The target is methylated-DNA--protein-cysteine methyltransferase from Pezizomycotina.

Target sequence: MAVTQYQERVYGLLRQIPSGKISSYAALSKALDSSPRAVGGALRRNPFAPEVPCHRIICADGAIGGFLGEAQDAPSGINQKKKLDLLRGEGVLFDDKGYLIDKERWWFDFKP

Starting binder sequence: MTIEEIREEMYRIVERMIREGKDFEQTMKPIDRLLAGLPDKIEDQLWDEFYDMFEKLLPEIEAEQN

The predicted pose of the binder on its target:
Amino acid sequence: MAVTQYQERVYGLLRQIPSGKISSYAALSKALDSSPRAVGGALRRNPFAPEVPCHRIICADGAIGGFLGEAQDAPSGINQKKKLDLLRGEGVLFDDKGYLIDKERWWFDFKP
Amino acid sequence: MTIEEIREEMYRIVERMIREGKDFEQTMKPIDRLLAGLPDKIEDQLWDEFYDMFEKLLPEIEAEQN
């Protein structure tokens, strides 16, 4: 499985997020000294989803975010619909506008 | 700039950075600046193209320099 060294750094940090918790593109990108758009690319290209939990990253304002295209068009197979399903299965719930309900789900304890 | 002009500039940046011995993360900095402000769908597409381009060009340029 050929992934870049940057992708390995991203995926290493993703593994730190506990099931039932979520973090943000902003927090992850800050831990990497990177940009949220570059992080988004690594998440979309994640060949280890969902075991490497790219679905646990949402927007800082609480919006679920995620790949808006069809799941088959992403190497990870994770689009926004599948992301929501995975998070619901972990107890992370969103309102009818797509915003995180329970603020206690936020987690920011990345160790880079 | 048109999308094709952006792709051409991205190629020039990636090639230059690799020849200068920069790694993937160092190369991402000018790419982030080049792609800033584009519509979200286009920027995401070009970031995916950047990943592929870097992976392809790195071994080709390293082979030329040996």
């Amino acid at each position: 499985m050929a992934v870049t060294q940057y992708q390995e750094r991203v995926y290493g940090l993703l593994r730190q997020i506990p099931s039932g918790k979520i973090s943000s593109y902003a927090a992850l990108s800050k831990a990497l000294d990177s940009s949220p758009r570059a992080v988004g690319g690594a998440l979309r290209r994640n060949p280890f989803a969902p075991e490497v939990p790219c679905h646990r990253i949402i927007c800082a304002d609480g919006a679920i975010g995620g790949f808006l295209g069809e799941a088959q068009d992403a190497p990870s197979g994770i689009n926004q619909k599948k992301k929501l399903d995975l998070l619901r299965g972990e107890g992370v719930l969103f309102d009818d506008k797509g915003y995180l309900i329970d603020k206690e789900r936020w987690w920011f304890d990345f160790k880079p | 700039m048109t999308i094709e002009e952006i792709r051409e500039e991205m190629y020039r940046i990636v090639e230059r950075m690799i020849r200068e011995g920069k790694d993937f993360e160092q190369t991402m900095k000018p790419i982030d600046r080049l792609l800033a402000g584009l519509p979200d769908k286009i920027e995401d597409q070009l970031w995916d193209e950047f990943y592929d381009m870097f992976e392809k060009l790195l071994p080709e340029i390293e082979a030329e320099q040996n």

All structures and binding changes here are computed, not measured, and reflect how a model judges each mutant's interface.

What does Y51H do to the starting binder, the first parent?

Prediction: Binding is weaker. Y51, on the binder's third helix, lies against target Q7, G41 and R45 and hydrogen-bonds to the backbone of A38 and A42. The mutant has no reliable placement, perhaps because the smaller, more polar histidine covers this patch poorly.

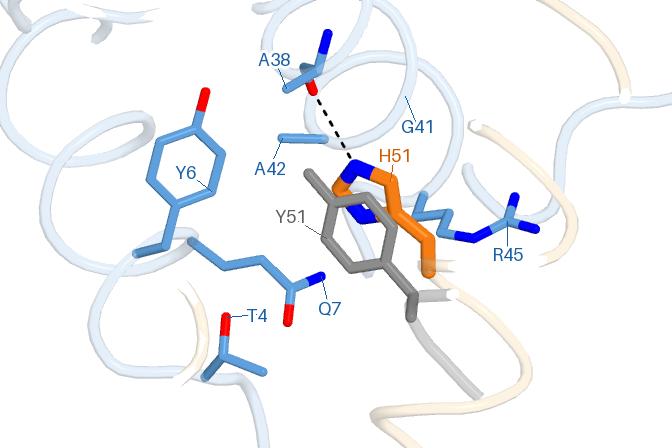
Y51H near target Q7, G41 and R45, with the old side chain gray, the new one orange and target residues blue. Dashes in these pictures mark polar contacts in a single prediction; the text counts only contacts that most of the models share.

How does D40E+D48Y fare?

Prediction: The pair is expected to hurt. In the parent's third helix, D40 forms a salt bridge with target R37, and D48 with target R44. Glutamate keeps the charge but lengthens the reach, while tyrosine loses the charge. Either could explain why the model cannot settle on a pose.

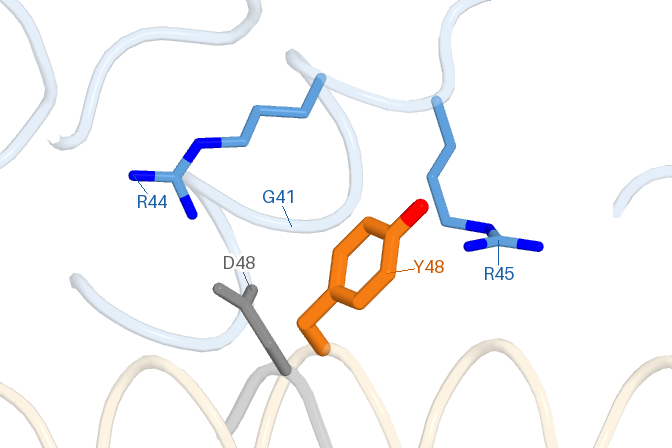
D48Y beside target G41, R44 and R45.

What about F24Y+D32Q+D48Q?

Prediction: Binding weakens. On the binder's second helix, F24 rests against target T4 and Y6, and D32 grazes target S35. The mutant, whose position is uncertain, adds a hydroxyl to that ring and removes two negative charges. Losing D48's bridge to target R44 is a plausible cause, though not an isolated one.

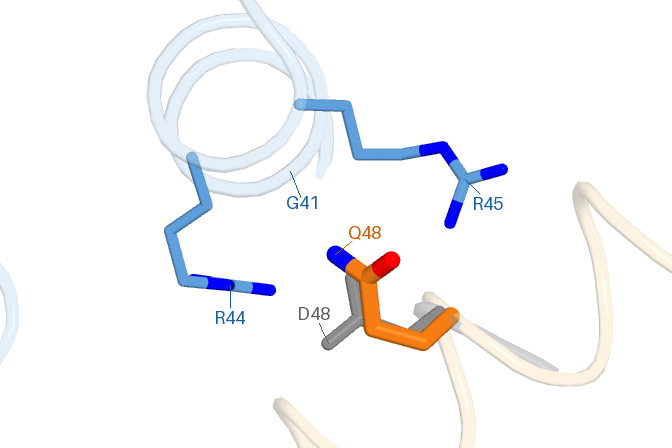
D48Q near target G41, R44 and R45, with the mutant laid onto the parent's pose.

Does V14I matter?

Prediction: Binding is about the same. Neither side chain at this first-helix position keeps contact with the target, and the parent stays.

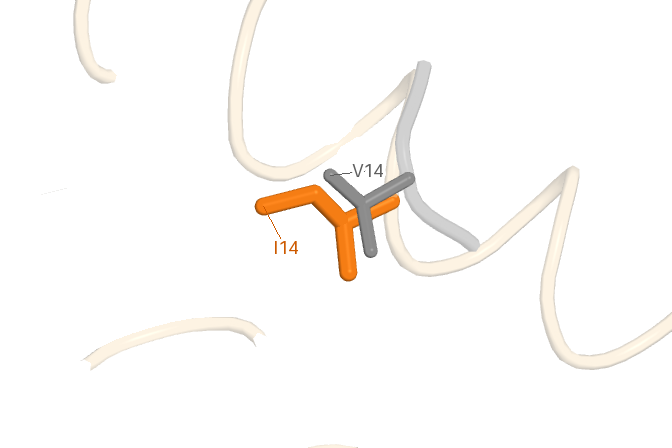
V14I, with no target residue close enough to draw.

What follows from D40Y+D48L?

Prediction: Weaker binding is expected. Uncharged side chains replace the binder's partners for target R37 and R44, and no dependable pose emerges. The arginines probably favor acids here, although neither position is tested alone.

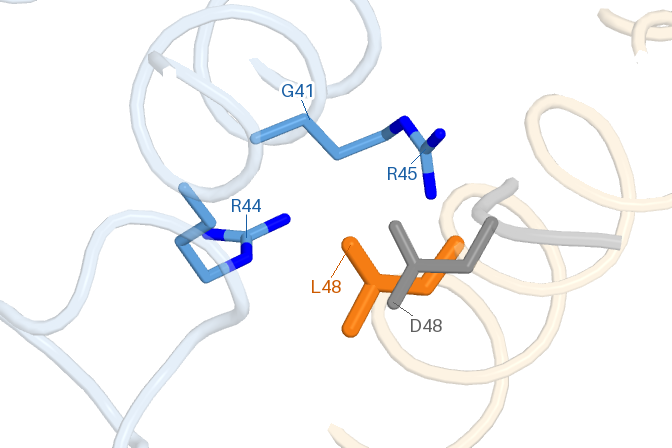
D48L beside target G41, R44 and R45.

How does W47E+Y51F compare with the parent?

Prediction: These changes are expected to hurt. Binder W47, in the third helix, leans on target R37 and A38, and glutamate trades its broad ring for a charge. Phenylalanine keeps the ring at 51 but drops the hydroxyl. With the mutant's placement unresolved, their effects cannot be separated.

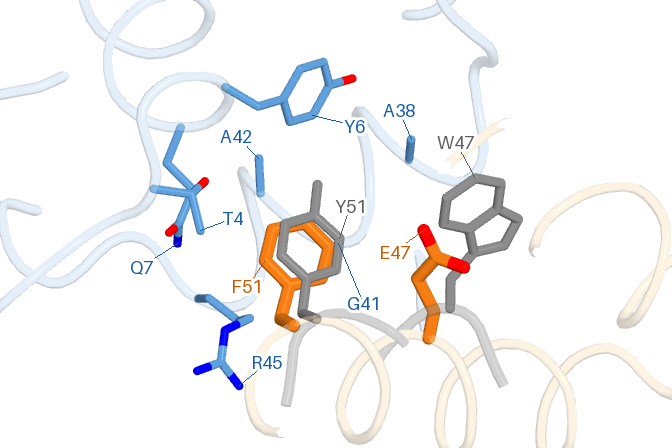
Y51F+W47E with target residues including Q7, A38, G41 and R45.

And W47Q+D52E?

Prediction: Binding comes out weaker, and the pose is uncertain. Binder D52 forms a salt bridge with target R45, which glutamate could in principle preserve. Suspicion therefore leans toward a second polar replacement for W47.

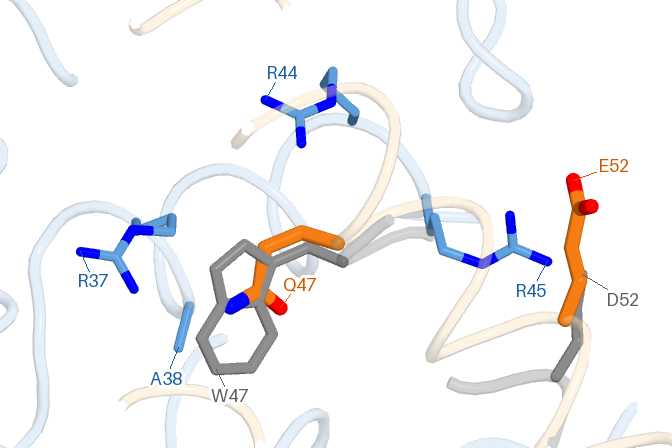
W47Q+D52E near target R37, A38, R44 and R45.

What does E43Q do by itself?

Prediction: Binding is essentially unchanged. Binder E43, in the third helix, lies along target R37 without forming a salt bridge. Glutamine keeps that contact and adds a hydrogen bond, but brings no clear gain and is not retained.

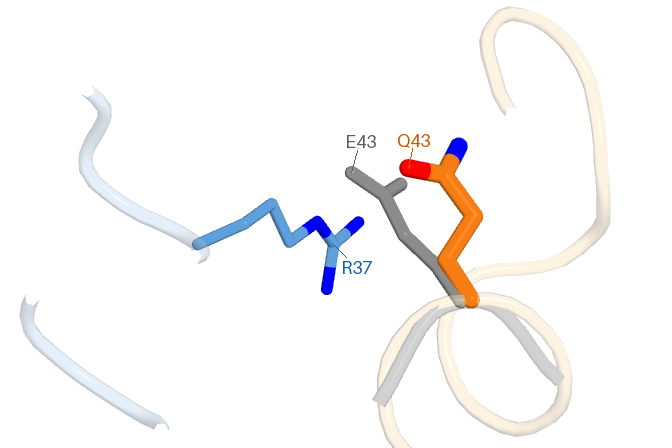
E43Q beside target R37.

What happens with E55P?

Prediction: The change is expected neither to help nor to hurt, so the parent stands. Binder E55 only brushes target Q7 and R45. Proline loses those contacts and can strain a helix, but binder K29 gains a salt bridge with target D33 and binder Y51 settles against target A42, possibly compensating.

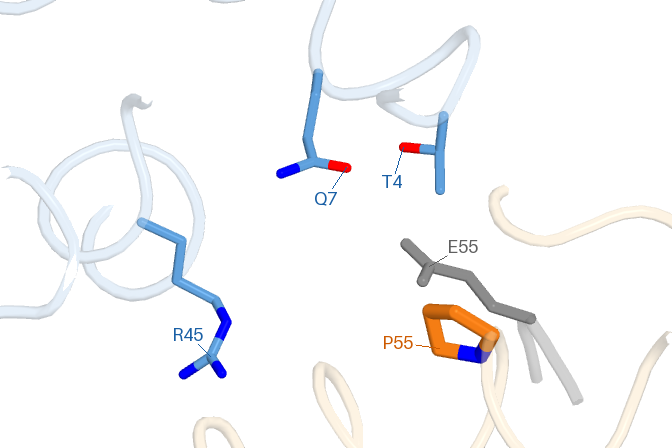
E55P near target T4, Q7 and R45.

What is the effect of M28I+E43Q+Y51F?

Prediction: Binding is much stronger, and this mutant becomes the parent. In the binder's second helix, M28 touches target Y6, whereas branched I28 touches both Y6 and A38. Q43 again hydrogen-bonds to target R37. F51 gives up tyrosine's hydrogen bonds but lies against target Q7, G41, A42 and R45. Elsewhere, binder F24 loses target T4.

Since E43Q alone is neutral, better nonpolar fit at 28 and 51 is a reasonable inference, but no single change can take the credit. The hydroxyl at 51 appears dispensable, which casts more suspicion on W47E in the earlier pair.

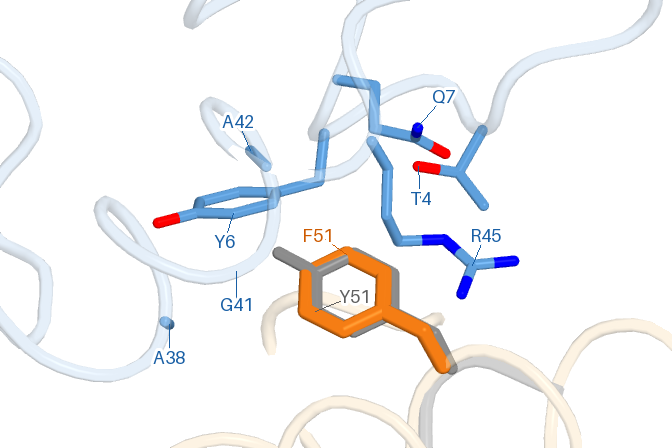
Y51F among target Y6, Q7, A38, G41, A42 and R45.

Where does E25D+I28R lead?

Prediction: Binding is far weaker, with no trustworthy pose. Binder E25 touches target Y6 and forms a salt bridge with R9, which the shorter aspartate may struggle to reach. Arginine at 28 puts a long, positive side chain where isoleucine meets target Y6 and A38, on an already arginine-rich surface.

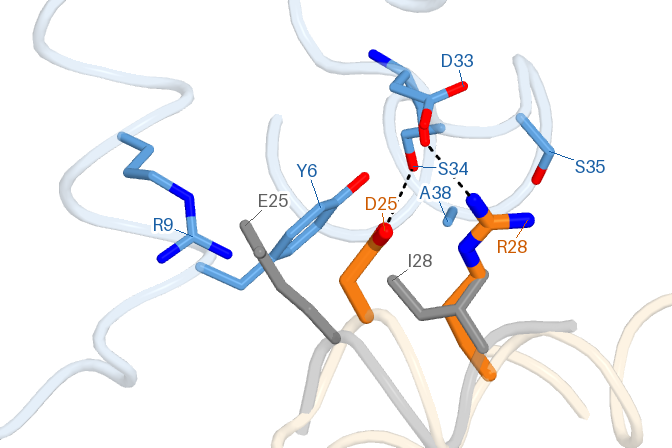
I28R+E25D near target Y6, R9 and A38.

How about W47I+E62Q?

Prediction: The pair is expected to help, and both changes carry forward. Binder I47 stays against target R37 but lets go of A38, while position 62 has no lasting target contact before or after. The contacts do not explain the gain, but they show that a smaller nonpolar residue can serve at 47.

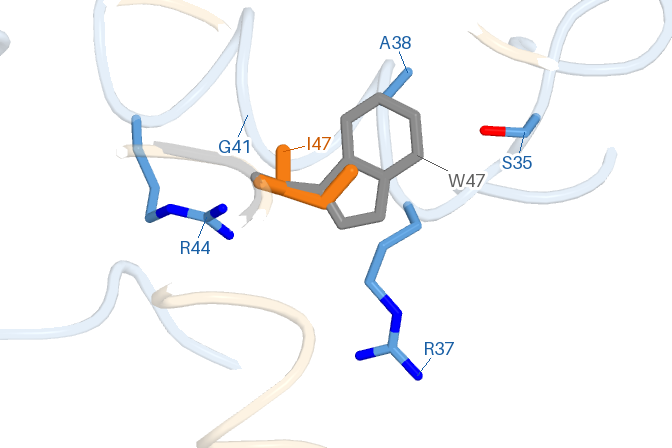
W47I near target R37, A38 and G41.

What comes of I47Y+D52A?

Prediction: Binding is weaker than the parent's. Binder Y47 touches target R37 and regains A38, but A52 barely reaches target R45, where aspartate makes a salt bridge. The lost bridge is a likely cost, though the return to a bulky ring may also contribute.

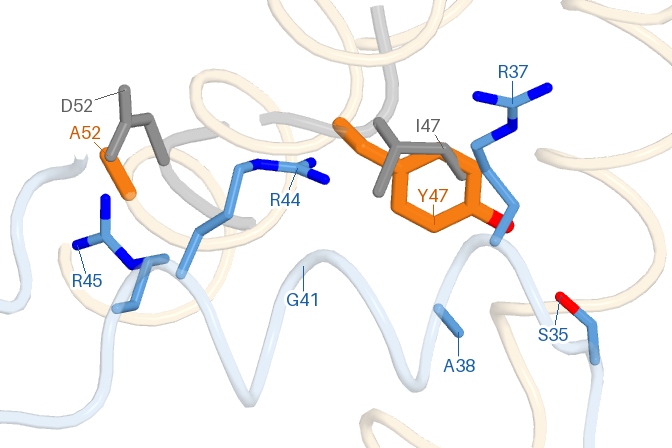
I47Y+D52A with target R37, A38, R44 and R45.

How does I28W+Q43L+I47Q turn out?

Prediction: It is expected to hurt badly, and the model finds no convincing arrangement. Tryptophan may crowd target Y6 and A38, leucine cannot make Q43's hydrogen bond to target R37, and binder position 47 turns polar again. Any of these could contribute.

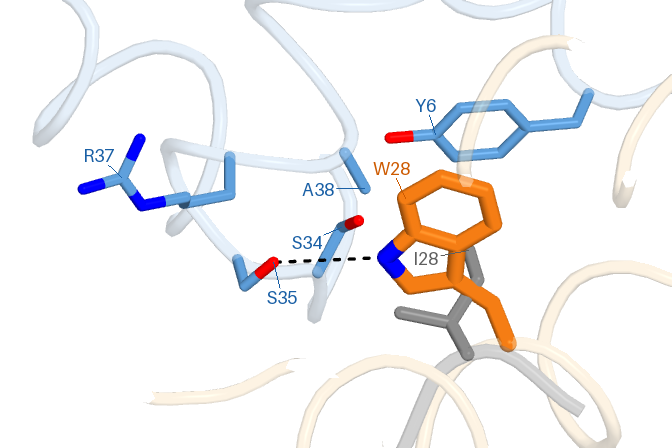
I28W near target Y6, S35 and A38.

What does F24Y+E25D change?

Prediction: Binding becomes much weaker. In the parent, both residues touch target Y6, and E25 pairs with target R9. The mutant cannot be placed reliably. Each change has appeared in another weaker mutant, suggesting that this corner is sensitive to added polarity, shorter reach or both.

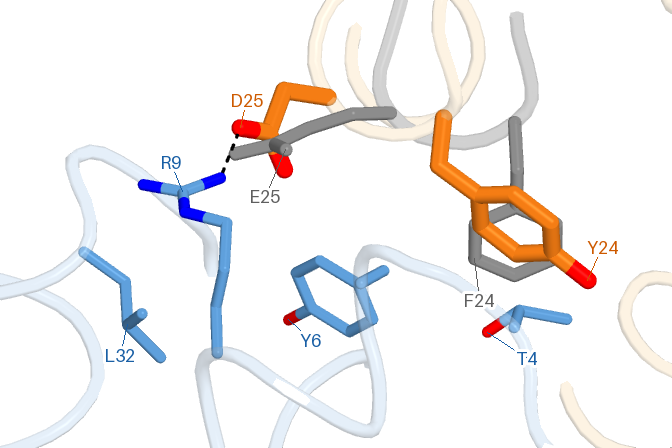
E25D+F24Y near target T4, Y6, R9 and L32.

Does D23S make a difference?

Prediction: Binding is stronger, and the change is kept. Position 23 sits in the loop before the binder's second helix, and neither side chain holds a target contact. The contacts offer no explanation, though serine might subtly alter how the neighboring F24 and E25 are presented.

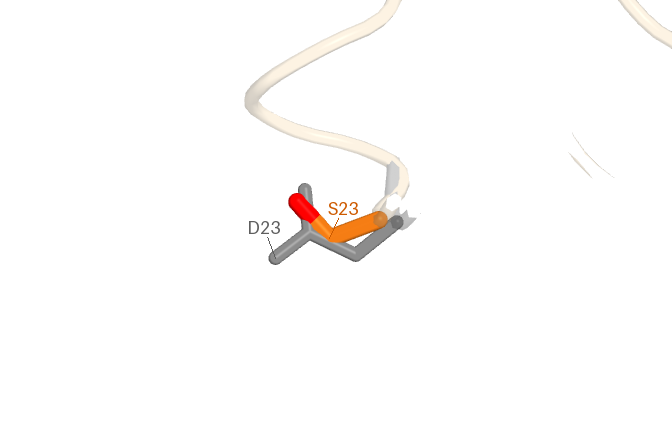
D23S, with no target residue near enough to show.

The best design overall carries D23S+M28I+E43Q+W47I+Y51F+E62Q. Its modelled interface is confident, and its predicted binding is much stronger than the starting binder's.

Final binder sequence: MTIEEIREEMYRIVERMIREGKSFEQTIKPIDRLLAGLPDKIQDQLIDEFFDMFEKLLPEIQAEQN

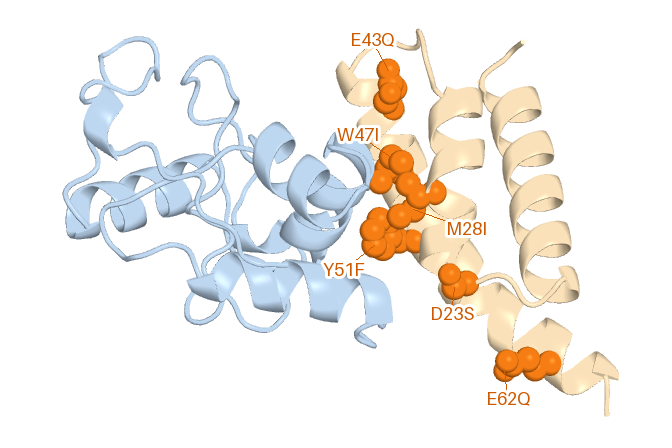
The final complex, with the target pale blue, the binder pale orange and side chains that differ from the start as orange spheres.

For this target, the predictions favor a nonpolar patch bordered by acids. On the binder's third helix, D40 and D44 pair with target R37, D44 and D48 with target R44, and D52 and E55 with target R45. Binder Q43 adds a hydrogen bond to R37, and on the second helix E25 pairs with target R9 while D32 hydrogen-bonds to target S35. Binder D44 is never varied, and position 55 tolerates losing its acid in the starting design.

The favored nonpolar residues are F24 against target Y6, I28 against Y6 and A38, I47 against R37, and F51 over Y6, Q7, G41, A42 and R45. Serine is preferred at binder loop position 23, away from the contacts.

The predictions argue against histidine at binder position 51, polar side chains at 47, arginine or tryptophan at 28, tyrosine at 24, a shorter acid at 25, and replacing the aspartates at 40, 48 or 52. Apart from the histidine, these warnings rest on combined changes, so each is tentative on its own.